The target is a rhodanese-like domain-containing protein from Myxococcota, or possibly one domain of it. The binder, a nanobody, is modelled against a site made mostly of helices and loops.

Target sequence: MRDLVHTYFHLPERLDRKTVRELKRRVRAGEVVLVDLRPAEEHAAGHPSGAIHAPADALDAHLDAIPADREVVAFCRGRFCVVAEEGTRRLREAGLSATNLGASPAHLMRFGYPAEAALRPARVTEASD

Starting nanobody: QVQLQESGGGLVQAGGSLRLSCAASGRVSGAYRIGWYRQAPGKERELVATIRGITAIKYADSVRGRFTIARDNAKNTVYLQMNSLNPEDTAVYYCNAKRPVYRDGGRESYWGQGTQVTVSS

Folding the sequences together gives this model.
Amino acid sequence: MRDLVHTYFHLPERLDRKTVRELKRRVRAGEVVLVDLRPAEEHAAGHPSGAIHAPADALDAHLDAIPADREVVAFCRGRFCVVAEEGTRRLREAGLSATNLGASPAHLMRFGYPAEAALRPARVTEASD
Amino acid sequence: QVQLQESGGGLVQAGGSLRLSCAASGRVSGAYRIGWYRQAPGKERELVATIRGITAIKYADSVRGRFTIARDNAKNTVYLQMNSLNPEDTAVYYCNAKRPVYRDGGRESYWGQGTQVTVSS
Repeated sequence: MRDLVHTYFHLPERLDRKTVRELKRRVRAGEVVLVDLRPAEEHAAGHPSGAIHAPADALDAHLDAIPADREVVAFCRGRFCVVAEEGTRRLREAGLSATNLGASPAHLMRFGYPAEAALRPARVTEASD
Repeated sequence: QVQLQESGGGLVQAGGSLRLSCAASGRVSGAYRIGWYRQAPGKERELVATIRGITAIKYADSVRGRFTIARDNAKNTVYLQMNSLNPEDTAVYYCNAKRPVYRDGGRESYWGQGTQVTVSS
């Protein structure tokens, strides 16, 4: 299954700093959007800057918020995450031009992709009790 | 810019079936959400079923299990198969196509003229 997905989607086999720089430029230019398929708590704890959250277990509820006039690059936890392969297929079935990143967000950020967090746990602990 | 042509409405006895078609013209990609709404006399227009791509489908609870929506991308047409019809399904059925989110933020939707479905006892 993974070999078939890799073959169909023409993904690069690995990321390096040159590839990440090009990805950043294409995102800034509005040619690409990143989609984070991970659960909400992982997205909130940290994700590549500007990534749209569309968790795989609720993907249908998030589909209509993903821009359809640019390429979608979807990611999950890493190269061997079957959720990313399945999520990418579902995005394509919804009429989006989607590819599987094939790497973790930590990999992107290690090679220079800016990071951001959606929520900060410290604020949530202050509100409890 | 997008035009929608409904067909397949008519009069049918309770328990019967009808198949509605919505042919779209213009630039309509699989990312458009296309579907059906209906309006009975004296009631608000309500969702019946929508489809985006081939598999992202939503149904109203009142039609789930009886109606099936499907999309033929080669013909740029969306179908609504309506089975086990009852008089409460009597309404004008409207095709709707919603433009997906684009960079410019546009959110247009397009409506057909409607087709009457009448279910007699």

The site includes target residues D60, L63, D64, R90, E93 and A94 in helices, with I66 through R70, G95 and L96 in loops. At the start, binder R33 in CDR1 and R52 and K58 in CDR2 form salt bridges with target D64, and R52 also hydrogen-bonds to the backbone of target L63 and A94. All structures here are computed, and every statement about binding comes from a prediction of the interface, not a measurement.

The first variant changes G to L at position 30 in CDR1 and G to K at position 53 in CDR2. Binder G30 grazes target A94 and G95, and G53 grazes E93 and A94. The pair is predicted to diminish binding sharply. No reliable pose emerges, and although either side chain might crowd the target, their effects cannot be separated here.

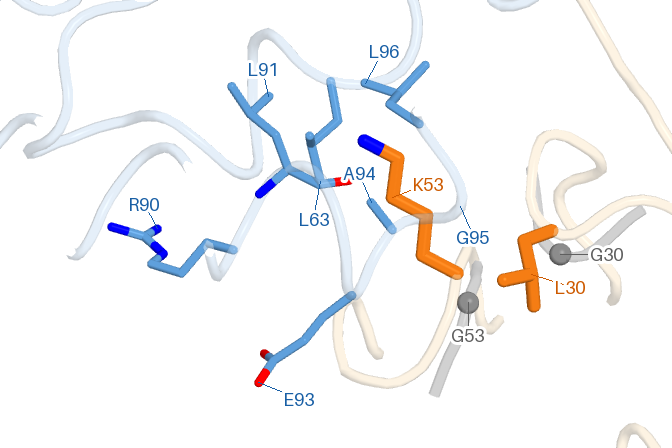
G to L at position 30 and G to K at position 53 are overlaid on the incumbent's pose near target E93, A94 and G95, with old side chains gray, new ones orange and target residues blue. Throughout, dashed lines are the polar contacts of just the one model drawn; a bond that most other predictions lack is treated as absent in the text.

The next variant combines A to G at position 31 with R to A at position 103 in CDR3. Binder A31 rests on target G95, while R103 hydrogen-bonds through its backbone to target D69 and lies near the similarly charged R70. Predicted binding is greatly diminished. The nanobody has no dependable placement, so any relief of charge repulsion appears to be outweighed.

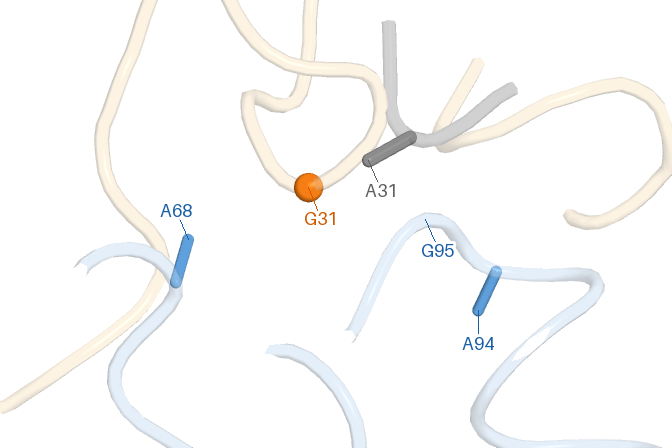
A to G at position 31 is shown with target A68, A94 and G95.

In CDR2, A to Q at position 56 lengthens a side chain that just reaches target L63. This is predicted to diminish binding severely. The model finds no convincing pose, perhaps because a flexible polar amide is a poor partner for leucine.

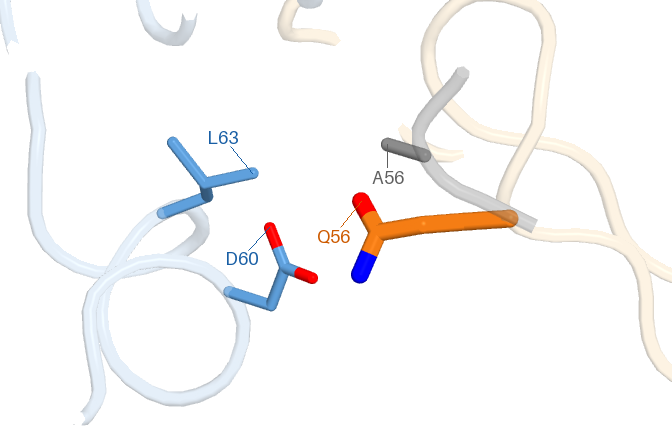
A to Q at position 56 is shown beside target D60 and L63.

P to G at position 100 replaces a CDR3 residue in faint contact with target A68. The mutation is predicted to diminish binding. The pose becomes uncertain, possibly because glycine leaves the loop too flexible.

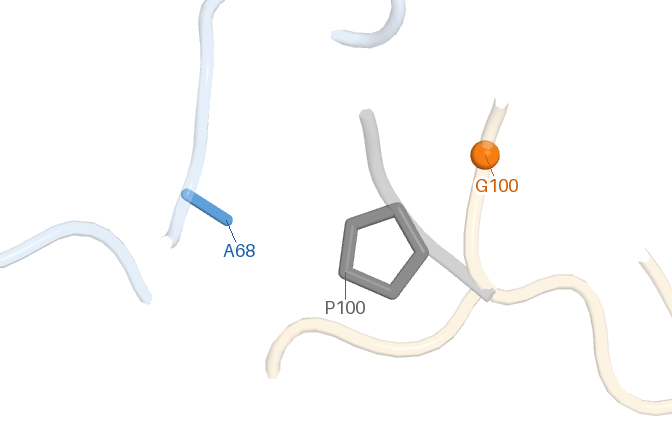
P to G at position 100 is overlaid on the incumbent's pose near target A68.

Y to G at position 102 removes a CDR3 aromatic residue that only brushes target D69. The change is predicted to boost binding, and this variant becomes the incumbent. The G102 backbone hydrogen-bonds to D69, binder A31 gains a backbone hydrogen bond with target A94, and binder R103 bonds to the backbone of target G50 and lies against target I52. These scattered gains suggest that the nanobody settles more closely onto the site.

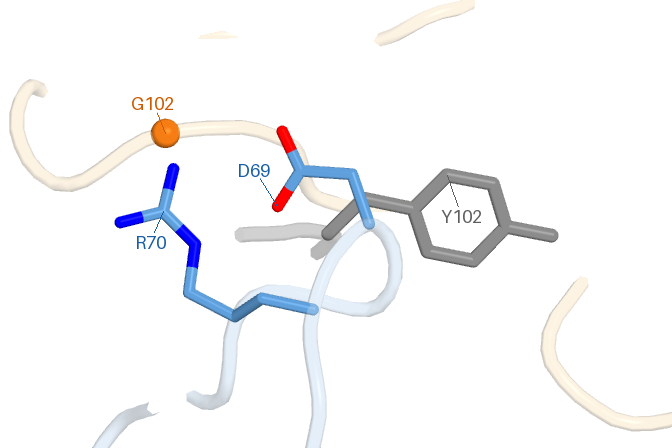
Y to G at position 102 is shown near target D69 and R70, with the earlier binder overlaid on the new pose.

A to F at position 56 comes together with K to W at position 98 in CDR3. Binder A56 now sits against target D60, while K98 has no consistent partner. The combination is predicted to boost binding greatly, and both mutations are kept. F56 spreads across target D60, L63, R90, E93 and A94, and W98 lies on target D64. The rings plausibly bury nonpolar surface, including the carbon portions of charged side chains, but neither can be credited alone.

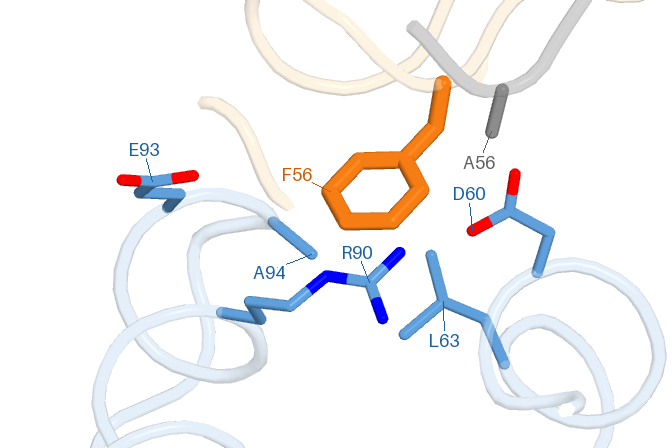
A to F at position 56 is shown among target D60, L63, R90, E93 and A94.

P to R at position 100 replaces a proline that now contacts target D64 and I66 and shares a backbone hydrogen bond with A68. Predicted binding is essentially unchanged, and proline stays. Arginine preserves the A68 bond, adds one to the D64 backbone and runs along target A65, I66 and P67. Unlike glycine, it may offer enough contact to offset the lost rigidity.

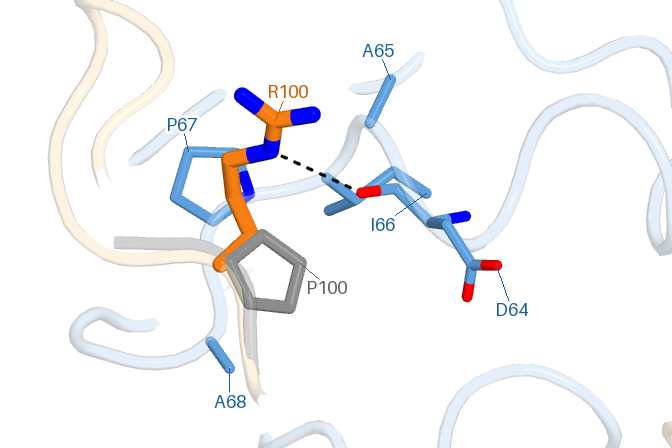
P to R at position 100 is shown along target D64 through A68.

Another variant pairs F to Y at position 56 with G to H at position 102. Binder F56 covers the patch around target L63 and A94, and G102 bonds to target D69. Together they are predicted to diminish binding. Y56 retains most of the packing and hydrogen-bonds to the backbone of target R90, whereas H102 loses the D69 bond and only skims target P67. That loss may matter more than the new contacts of binder R99 and P100, although the tyrosine could also contribute.

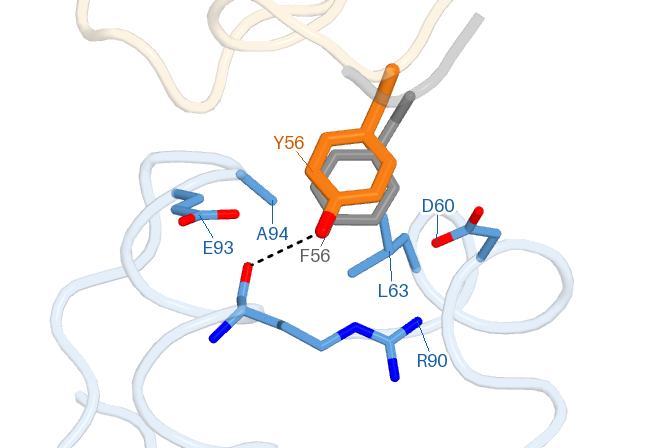
F to Y at position 56 is shown with target D60, L63, R90, E93 and A94.

G to E at position 102 alters only the residue whose backbone bonds to target D69. Binding is predicted to diminish. Glutamate gives up that bond for marginal contact with target P67 and R70, and its negative charge may be unwelcome near D69.

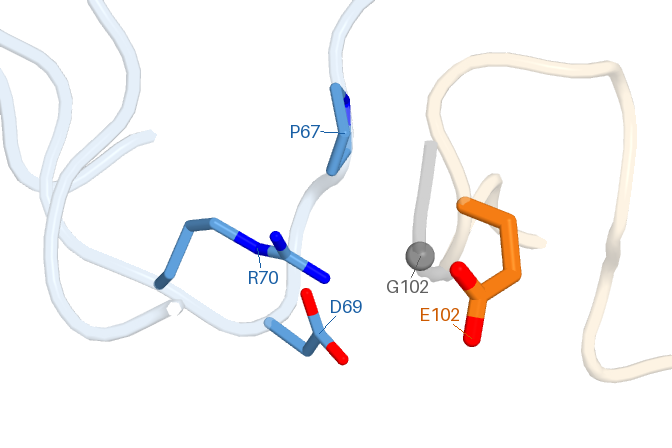
G to E at position 102 is shown near target P67, D69 and R70.

R to K at position 52 is combined with V to F at position 101. Binder R52 engages target L63, D64 and A94, and V101 leans on target D69. The prediction is for strongly diminished binding, with no trustworthy pose. Lysine keeps the charge but probably cannot reproduce arginine's spread of hydrogen bonds, though the bulk of F101 might equally be responsible.

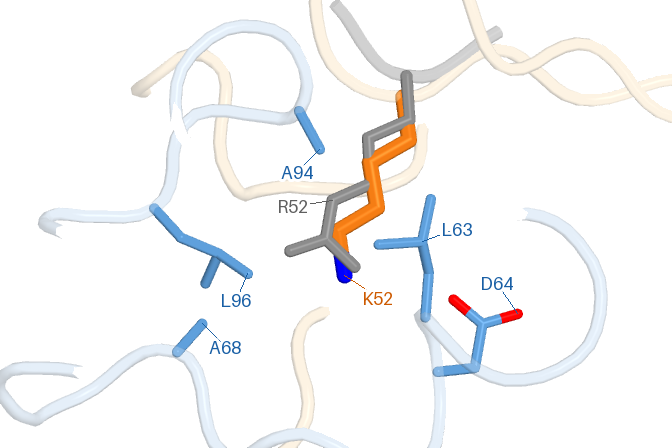
R to K at position 52 is shown with target L63, D64 and A94.

G to Y at position 102 restores the starting residue in place of the glycine bonded to target D69. This is predicted to leave binding about the same, so glycine is retained. Tyrosine now keeps the D69 bond and contacts target G30, V33, P67 and R70. However, binder R99 loses its bond to target A68, and R103 releases target G50 and I52. Gains and losses seem to cancel, which suggests that the earlier advantage of glycine depends on the surrounding sequence.

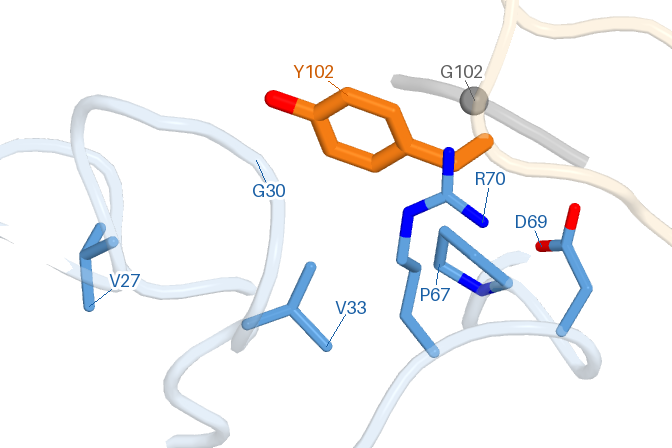
G to Y at position 102 is shown with target G30, V33, P67, D69 and R70.

Back in CDR1, G to N at position 30 adds a side chain where glycine scarcely meets target A94 and G95. It is predicted to boost binding and is carried into the incumbent. N30 hydrogen-bonds to the backbone of target E93. Carbonyls near the end of a helix often lack partners within it, which may explain why a short amide suits this spot.

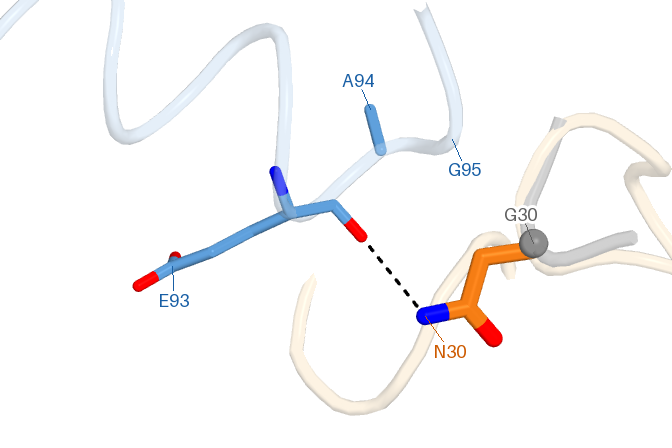
G to N at position 30 is shown beside target E93, A94 and G95.

N to I at position 30 exchanges that amide, bonded to target E93, for a branched hydrocarbon. The swap is predicted to diminish binding. Isoleucine rests against target A94 and G95, but this packing apparently does not repay the lost hydrogen bond.

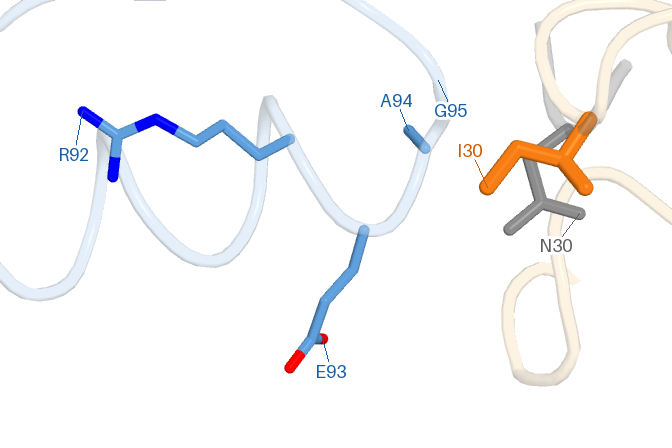
N to I at position 30 is shown with target R92 through G95.

With N30 in place, G to Y at position 102 again replaces the glycine bonded to target D69. Predicted binding holds roughly level, and the incumbent stands. Tyrosine keeps that bond and contacts target G30, V33, P67 and R70, while binder R99 and R103 lose their bonds to target A68 and G50, respectively. The trade again appears even.

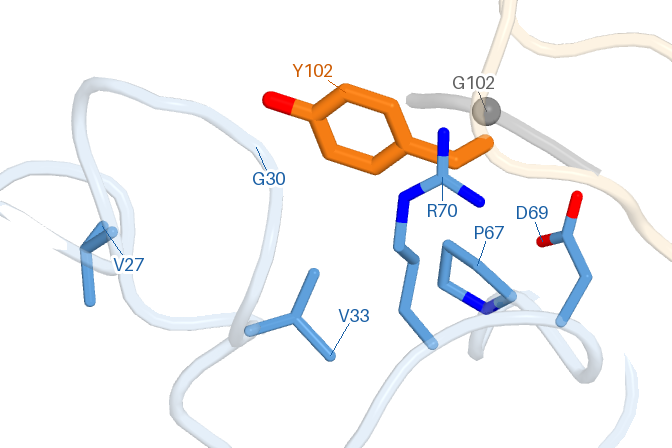
G to Y at position 102 is shown among target V27, G30, V33, P67, D69 and R70.

G to K at position 53, now on its own, replaces a glycine lightly touching target E93. It is predicted to diminish binding drastically. No reliable pose remains, suggesting that lysine lacks room or that CDR2 needs the backbone angles glycine allows. This mutation could therefore be enough to explain the first variant's result.

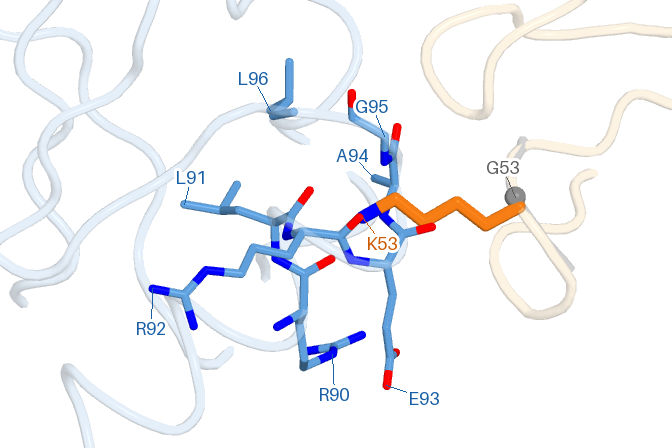
G to K at position 53 is overlaid on the incumbent's pose near target R90 through L96.

P to R at position 100 recurs in the N30 background, where proline still contacts target D64, I66 and A68. No appreciable change in binding is predicted, and proline remains. Arginine bonds to the backbone of D64 and A68 and lies along target I66 and P67, apparently an equivalent way to hold this loop.

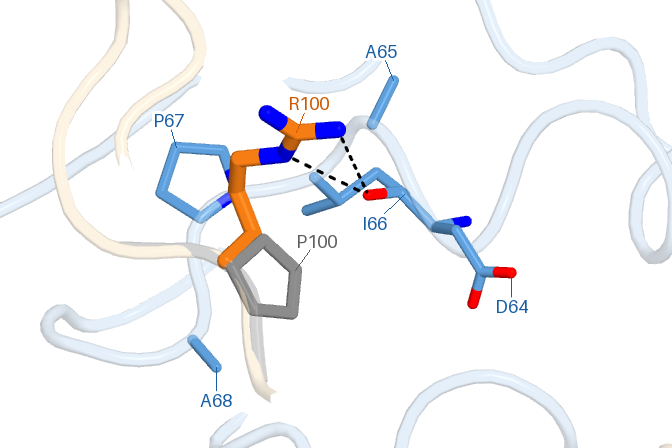
P to R at position 100 is shown with target D64, A65, I66, P67 and A68.

N to P at position 30 is paired with R to H at position 33. Binder N30 bonds to target E93, and R33 forms a salt bridge with target D64. These mutations are predicted to diminish binding steeply. P30 hardly reaches target A94 and G95, and H33 offers D64 only a hydrogen bond. The pose shifts, separating binder R52 from target L63 and binder P100 from target I66. Weakening two anchors at once likely unsettles the interface, though the share of each is unknown.

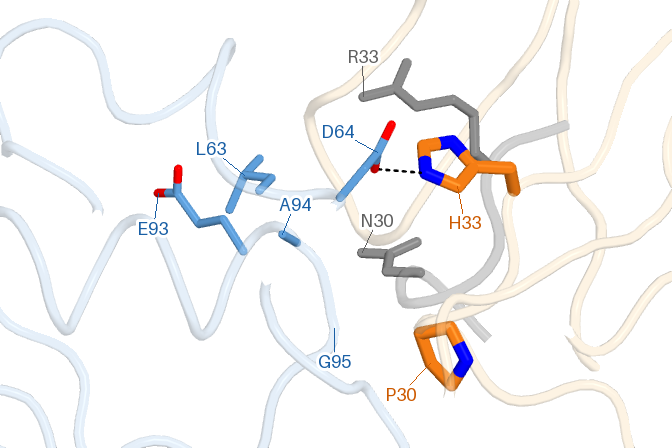
N to P at position 30 and R to H at position 33 are shown with target L63, D64, E93, A94 and G95.

The best design overall carries G to N at position 30, A to F at position 56, K to W at position 98 and Y to G at position 102. Together these are predicted to boost binding greatly over the start, and the interface is modelled with confidence.

Final nanobody: QVQLQESGGGLVQAGGSLRLSCAASGRVSNAYRIGWYRQAPGKERELVATIRGITFIKYADSVRGRFTIARDNAKNTVYLQMNSLNPEDTAVYYCNAWRPVGRDGGRESYWGQGTQVTVSS

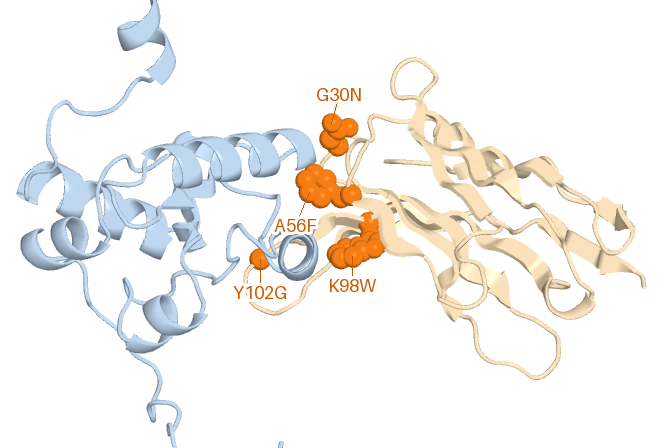
The final complex is shown with the target pale blue, the binder pale orange and the side chains that differ from the start as orange spheres.

The predictions favor a binder that surrounds target D64 with positive charge from R33, R52 and K58, and that hydrogen-bonds to the backbone of target E93 and A94 through N30, A31 and R52. They also favor the aromatic pair F56 and W98, with F56 covering the patch around target L63. In CDR3, backbone bonds to target A68 and D69 appear more important than any one side chain, since proline or arginine serves at position 100, and glycine or tyrosine at 102 once the aromatic pair is present.

The binder residues that the predictions disfavor are lysine at 53, glutamine at 56, glycine at 100, glutamate at 102 and isoleucine in place of N30. Replacing binder A31, R33, R52, V101 or R103 also looks risky, although that evidence comes only from paired mutations.